Scientist: The target is a DUF3630 domain-containing protein from Idiomarinaceae.

Target sequence: MADTTIVLNHLPNDEAELDDWASEIVNAIGASVRETEVAADQYCWRLSINHQHWLLNYSAICESAWLQPLESSPAEVVEKLRCKGYLG

Starting minibinder: SGERLRREGYRILERLVEAAKDRELARRFARAAREILDLAIRRESRFLKDRLMSSLRFFGVLDPATKGAADEVVRLLERA

A model of the two together, with the target as the first chain:
């Protein structure tokens, strides 16, 4: 099943650190940012990893962050996140 | 058809809130979801639609009582 939501255990401390937080995750998984959107205190980055698209999400409302693959199996990305300590 | 998507989406989101264990959080989430739904329809944006579906899937994980309603909105958006 390719629609696995990956919940992240590392959150930004506040809005000022949001860009740095997102950059760390993007770099950890070797992604590039294609689009960003902010609406209703929710932040979303559309990422490209090896020609595959993902969403990185942060919700201040839910105090949560997660990655969502749009088309692909996440195995390599999950391993990179685990090695960097972003998964529980 | 955009008006029908908005009306049906709002209806299901009301049921999501009614089903939730954490109703205050669900109400705040639903308000944000309606705002994003409106923008997705107005801008005809696949990015906003994908973002909303991802948020709904996540919320169904966060509060499992809402998963049924959350999945309904996802399916509604997938067909739009």
């Amino acid at each position: 099943m390719a629609d696995t939501t990956i919940v992240l255990n590392h959150l930004p401390n506040d809005e000022a650190e949001l860009d740095d937080w997102a950059s760390e995750i993007v770099n950890a998984i070797g992604a590039s940012v294609r689009e960003t959107e902010v609406a209703a205190d929710q932040y979303c980055w559309r990422l490209s990893i090896n020609h595959q698209h993902w969403l990185l999400n942060y919700s201040a409302i839910c105090e949560s962050a997660w990655l969502q693959p749009l088309e692909s199996s996440p195995a390599e990305v999950v391993e990179k996140l685990r090695c960097k300590g972003y998964l529980g | 058809s955009g008006e029908r998507l908005r009306r049906e989406g709002y209806r299901i989101l009301e049921r999501l809130v009614e089903a939730a264990k954490d109703r205050e959080l669900a109400r705040r989430f639903a308000r944000a979801a309606r705002e994003i739904l409106d923008l997705a329809i107005r801008r005809e944006s696949r990015f906003l639609k994908d973002r909303l579906m991802s948020s709904l899937r996540f919320f169904g994980v966060l509060d499992p009582a809402t998963k049924g309603a959350a999945d309904e909105v996802v399916r509604l958006l997938e067909r739009a």

Colleague: All the structures and outcomes here are computed predictions, not measurements.

Scientist: Does the binder with S55K and F58L outperform the starting design at binding?

Colleague: Yes, it is predicted to outperform it by far, and becomes the parent sequence for the next step. Both positions lie in the binder's third helix. S55 only grazes the target's Q42 and W66, whereas K55 packs against both, forms a salt bridge with D41 and hydrogen-bonds to S59. L58 keeps the phenylalanine's contacts with target S64 and W66, trading V7 for C62. Lysine's reach and charge look useful, but this step cannot divide the credit.

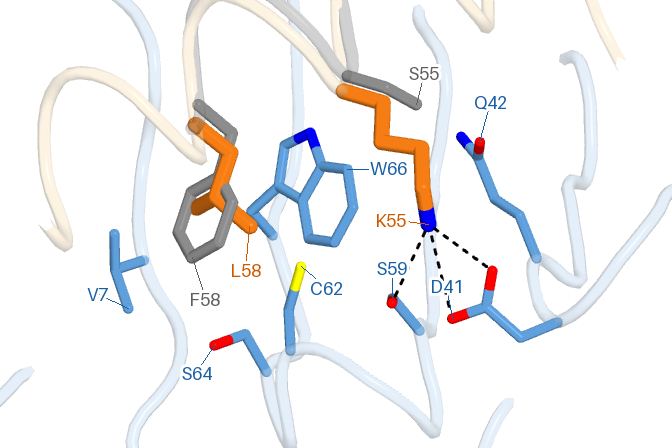
S55K and F58L near target D41, Q42, S59, C62 and W66, with old side chains gray, new ones orange and target residues blue. Here and below, any dashes link polar atoms that lie close in one sampled model; a bond that most other predictions lack is treated as absent in the text.

Scientist: Do F47S and L58T disrupt association with the target?

Colleague: Yes, the prediction is severe disruption, with no reliable bound arrangement. In the parent, F47 on the third helix covers the target's strand residues E35, E37, C44, R46 and L55, while L58 rests against C62, S64 and W66. Small polar replacements probably leave these surfaces uncovered, though either substitution could be responsible.

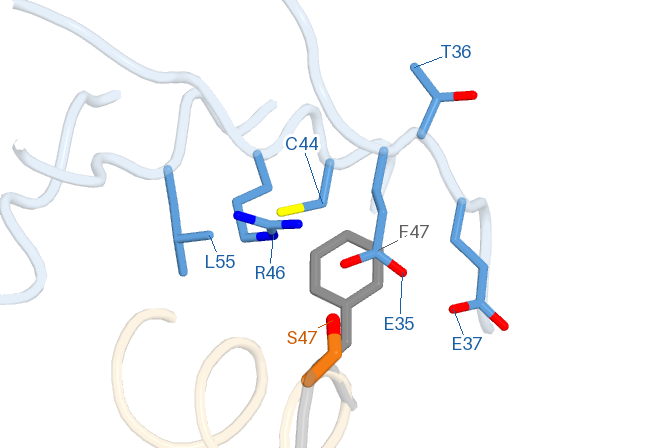
F47S laid onto the parent's pose, beside target E35, E37, C44, R46 and L55.

Scientist: Can the L62P variant out-bind the parent sequence?

Colleague: No, it is expected to fall far short, and its placement is uncertain. Binder L62 packs against C62 in a target loop. Proline lacks a backbone amide hydrogen, so it may distort the third helix as well as remove that contact.

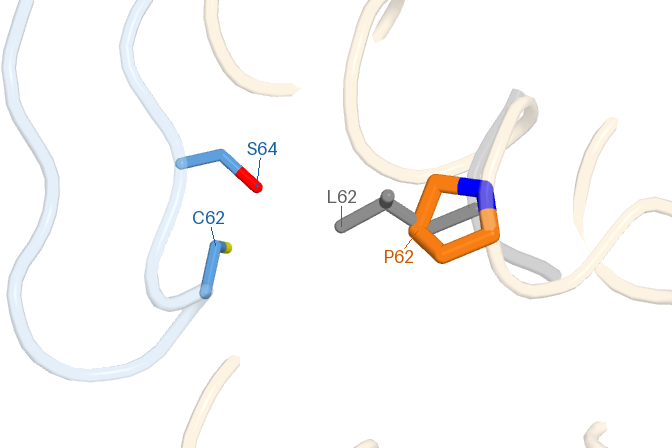
L62P laid onto the parent's pose, near target C62 and S64.

Scientist: Does K55L outperform the parent?

Colleague: No, it underperforms in the prediction. Leucine still lies against the target's Q42 and W66, but cannot make the salt bridge to D41 or the hydrogen bond to S59. That suggests lysine's charged tip contributes beyond the packing of its carbon chain.

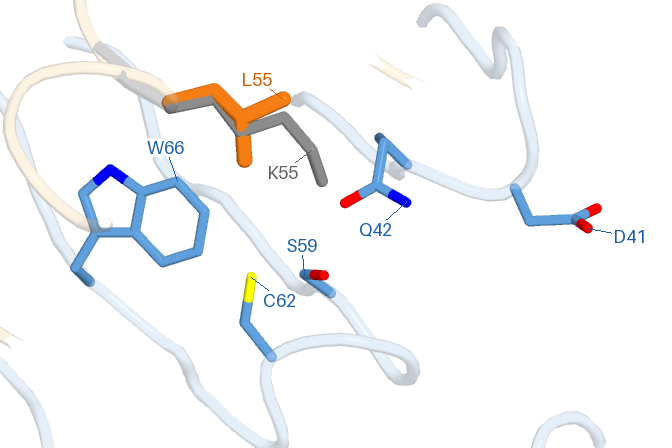
K55L beside target D41, Q42, S59 and W66.

Scientist: Does V61I disrupt association?

Colleague: No, predicted association improves, and this variant becomes the parent sequence. V61, on the third helix, makes no consistent target contact. Isoleucine is one carbon larger and reaches the target's loop residue T5, plausibly extending the packed surface.

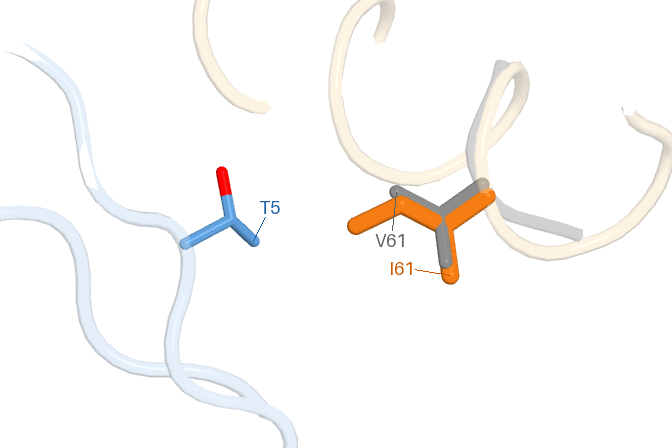
V61I beside target T5.

Scientist: Can the variant with R57Q and L58Q out-bind that parent?

Colleague: No, it is predicted to fall far short. Binder R57 just brushes the target's D3, T5 and Q68, and Q57 has no lasting contact. Q58 still meets target C62 and W66 but loses S64, and binder F47 comes away from E35, E37 and C44. A polar amide may suit leucine's site poorly, but the two substitutions are not separated.

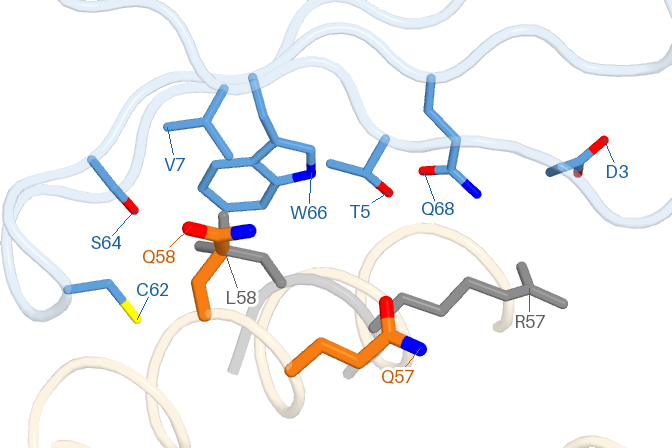
R57Q and L58Q near target D3, T5, C62, S64, W66 and Q68.

Scientist: Does S54Q outperform the parent sequence?

Colleague: No, modelled binding is far worse, and no convincing complex emerges. The small S54, on the third helix, hydrogen-bonds to the target's strand residues N57, W66 and Q68. Glutamine can form hydrogen bonds too, but is probably too long for such close quarters.

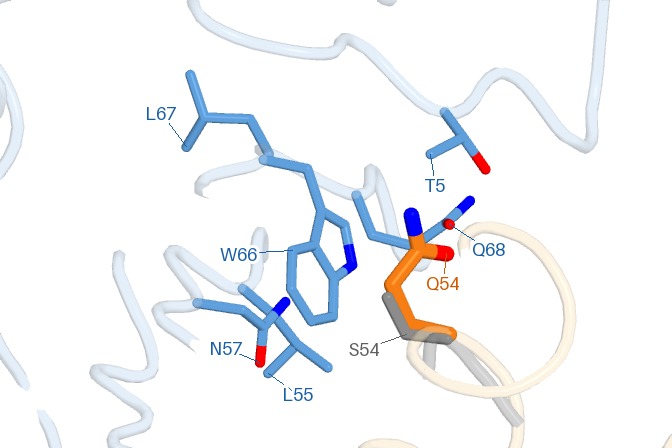
S54Q laid onto the parent's pose, near target N57, W66 and Q68.

Scientist: Does R51Y disrupt association?

Colleague: Yes, it is predicted to disrupt it badly. R51, also on the third helix, packs against the target's A39, Q42 and C44 and hydrogen-bonds to the backbone of E37 and Q42. Tyrosine keeps that packing, adds E37, and bonds to the backbone of A39 and Q42. These contacts don't explain the loss, though a rigid ring may fit less comfortably than a flexible chain.

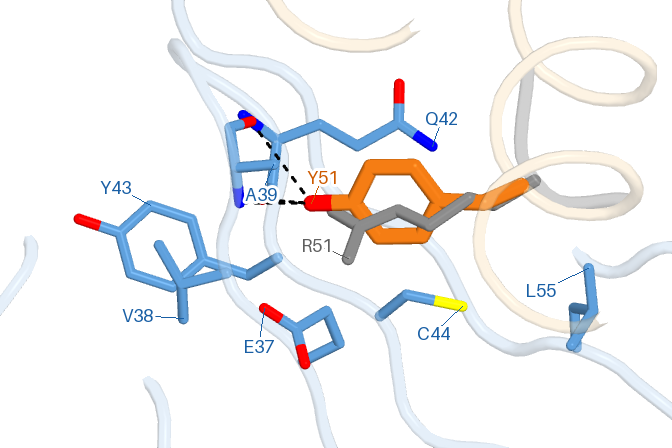
R51Y among target E37, A39, Q42 and C44.

Scientist: Can F47Y out-bind the parent?

Colleague: No, the prediction has it falling short. Tyrosine retains only target R46, losing phenylalanine's packing with E35, E37, C44 and L55. Its added hydroxyl may be hard to accommodate, displacing the ring.

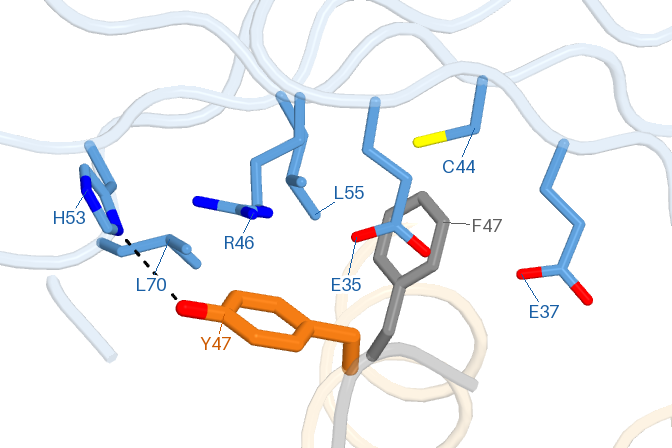
F47Y near target E35, E37, C44, R46 and L55.

Scientist: Does F59M outperform the parent sequence?

Colleague: No, they are expected to perform alike, so the parent stays. Binder F59 makes only glancing contact with target C62, and methionine makes no stable contact. The ring seems to contribute little here.

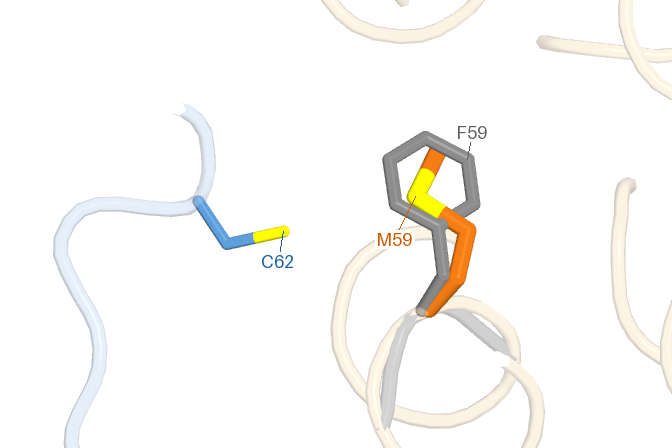
F59M near target C62.

Scientist: Does F47K disrupt association?

Colleague: Yes, severely in the prediction, which finds no dependable binding position. Lysine might seem suited to the target's acidic E35 and E37, but phenylalanine also covers C44, L55 and the positively charged R46. The site apparently favors a broad nonpolar face over a charge.

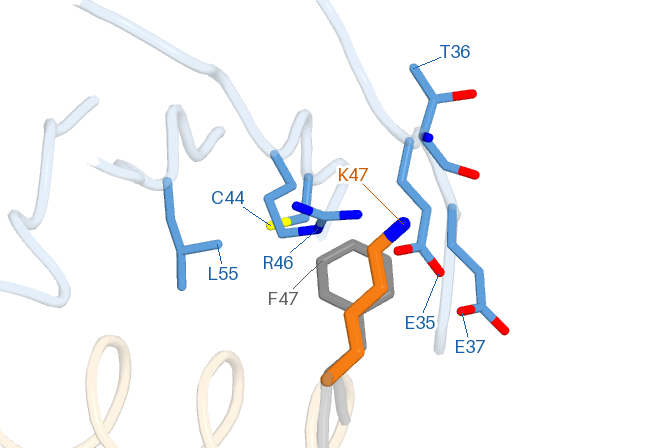
F47K laid onto the parent's pose, beside target E35, E37, C44, R46 and L55.

Scientist: Can the variant with L39N and D50E out-bind the parent?

Colleague: No, its computed binding is far weaker. L39, on the binder's second helix, loses a marginal contact with target A39 on becoming asparagine. On the third helix, E50 packs against target L70 just as D50 does. Such small contact changes leave the result unexplained. Asparagine might destabilize its helix, but neither substitution is tested alone.

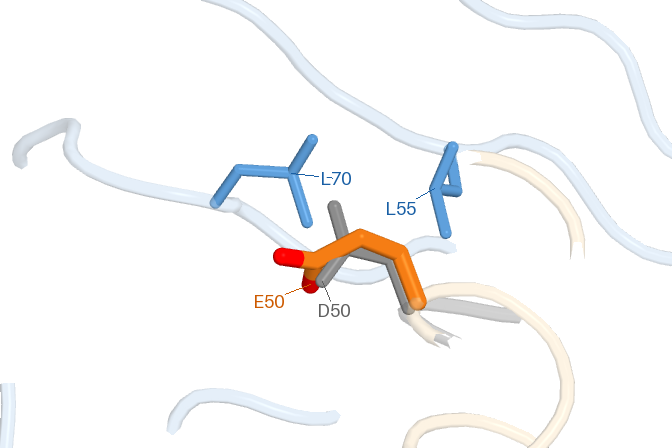
D50E near target L55 and L70.

Scientist: Does L58F outperform the parent sequence?

Colleague: No, it is predicted to underperform. The restored phenylalanine keeps leucine's contacts with target C62, S64 and W66 and adds V7, while binder F59 replaces F29 against C62. Touching more residues need not mean fitting better. This comparison suggests that leucine contributes to the first step's gain.

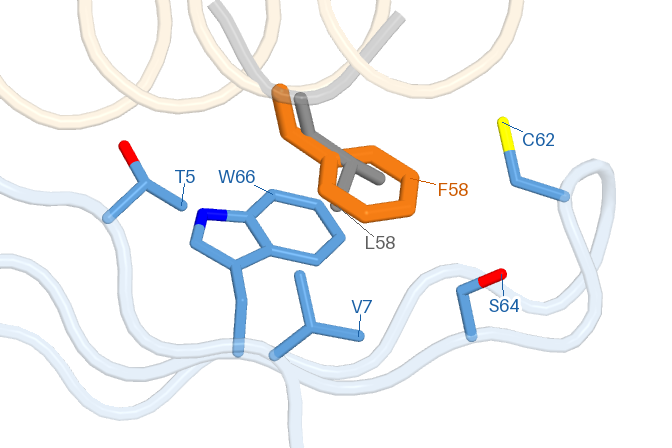
L58F among target V7, C62, S64 and W66.

Scientist: Does V17I disrupt association?

Colleague: No, predicted association is essentially unaffected, and V17 stays. The position lies in the binder's first helix, where neither side chain holds a contact with the target.

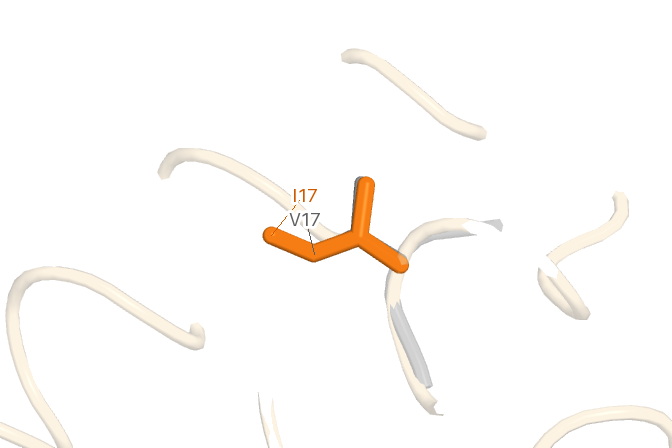
V17I, with no target residue close enough to be drawn.

Scientist: Can R51M out-bind the parent?

Colleague: Yes, it is predicted to, and it becomes the parent sequence. Methionine gives up arginine's hydrogen bond to the target's E37 backbone and its packing on A39. It packs against E37, Q42 and C44 and keeps a backbone hydrogen bond to Q42, while binder S54 gains one to W66. A flexible, uncharged chain may fill this space without the cost of partly burying a charge or accommodating tyrosine's ring.

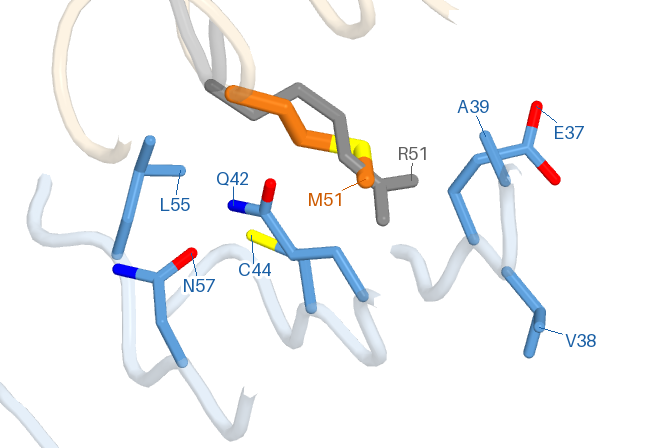
R51M among target E37, A39, Q42 and C44.

Scientist: Does the variant with L48M and M51V outperform that parent?

Colleague: No, they perform alike in the prediction, so neither substitution is kept. Binder residue 48, on the third helix, packs against target E37 either way. V51 keeps Q42 and C44 and trades E37 for L55, but loses the backbone hydrogen bond to Q42. A smaller nonpolar residue seems tolerable at 51, at least alongside M48.

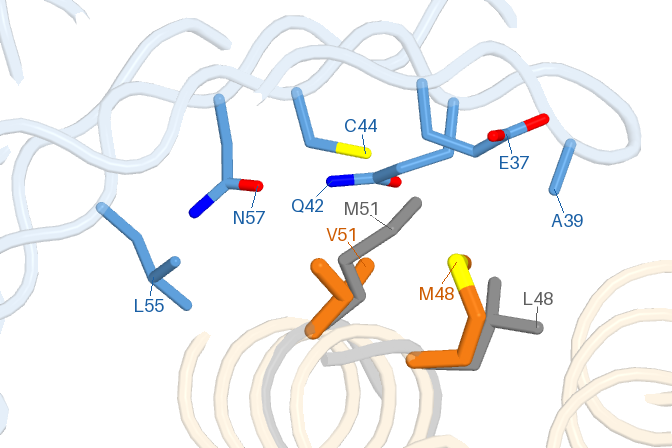
L48M and M51V near target E37, Q42, C44 and L55.

Scientist: Does L48H disrupt association?

Colleague: No, modelled association is about the same, and the parent stays. Histidine packs against target E37 as leucine does, although binder R43 loses its salt bridge to that residue. Position 48 appears permissive.

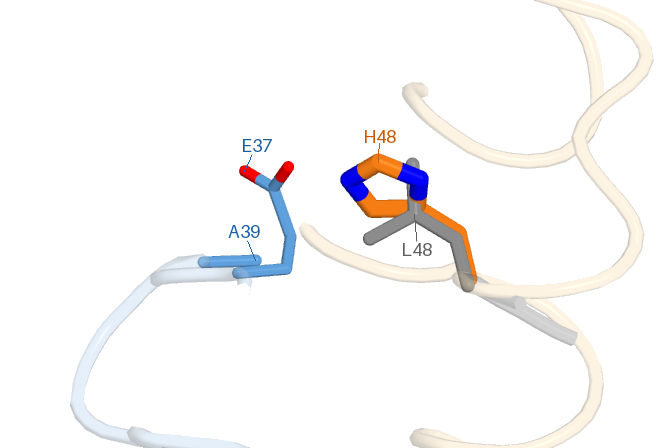
L48H near target E37 and A39.

Scientist: Which design is best overall?

Colleague: The one carrying R51M, S55K, F58L and V61I, which is predicted to bind far better than the start, with a confidently modelled interface.

Its sequence is: SGERLRREGYRILERLVEAAKDRELARRFARAAREILDLAIRRESRFLKDMLMSKLRLFGILDPATKGAADEVVRLLERA

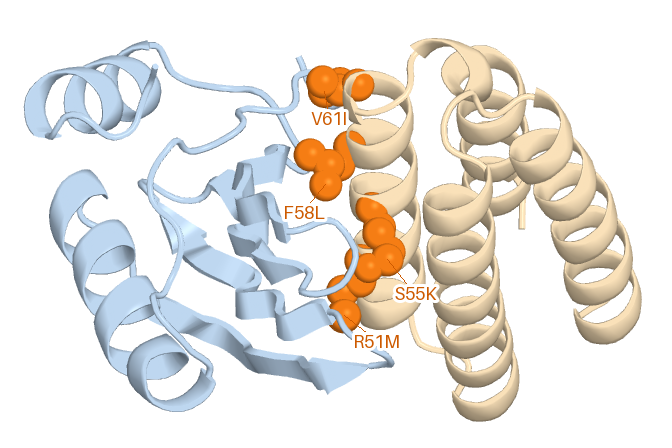
The final complex, with the target pale blue, the binder pale orange and side chains that differ from the start as orange spheres.

Scientist: What does this target want from a binder?

Colleague: The predictions favor a helix laid across the target's strands and adjoining loops. On the binder, they favor phenylalanine at 47 over the patch around target C44, R46 and L55, methionine at 51 against Q42 and C44, and a small serine at 54 bonding to N57 and W66. Lysine at 55 pairs with target D41 and S59, leucine at 58 fits against C62, S64 and W66, isoleucine at 61 reaches T5, and leucine at 62 meets C62. Binder positions 17, 48 and 59 tolerate the replacements tried.

The predictions argue against a hydroxyl or positive charge at 47, tyrosine at 51, a long side chain like glutamine at 54, losing the charged tip at 55, phenylalanine at 58 and proline at 62. Polar residues at 58 also look unfavorable, though they appear only alongside other substitutions.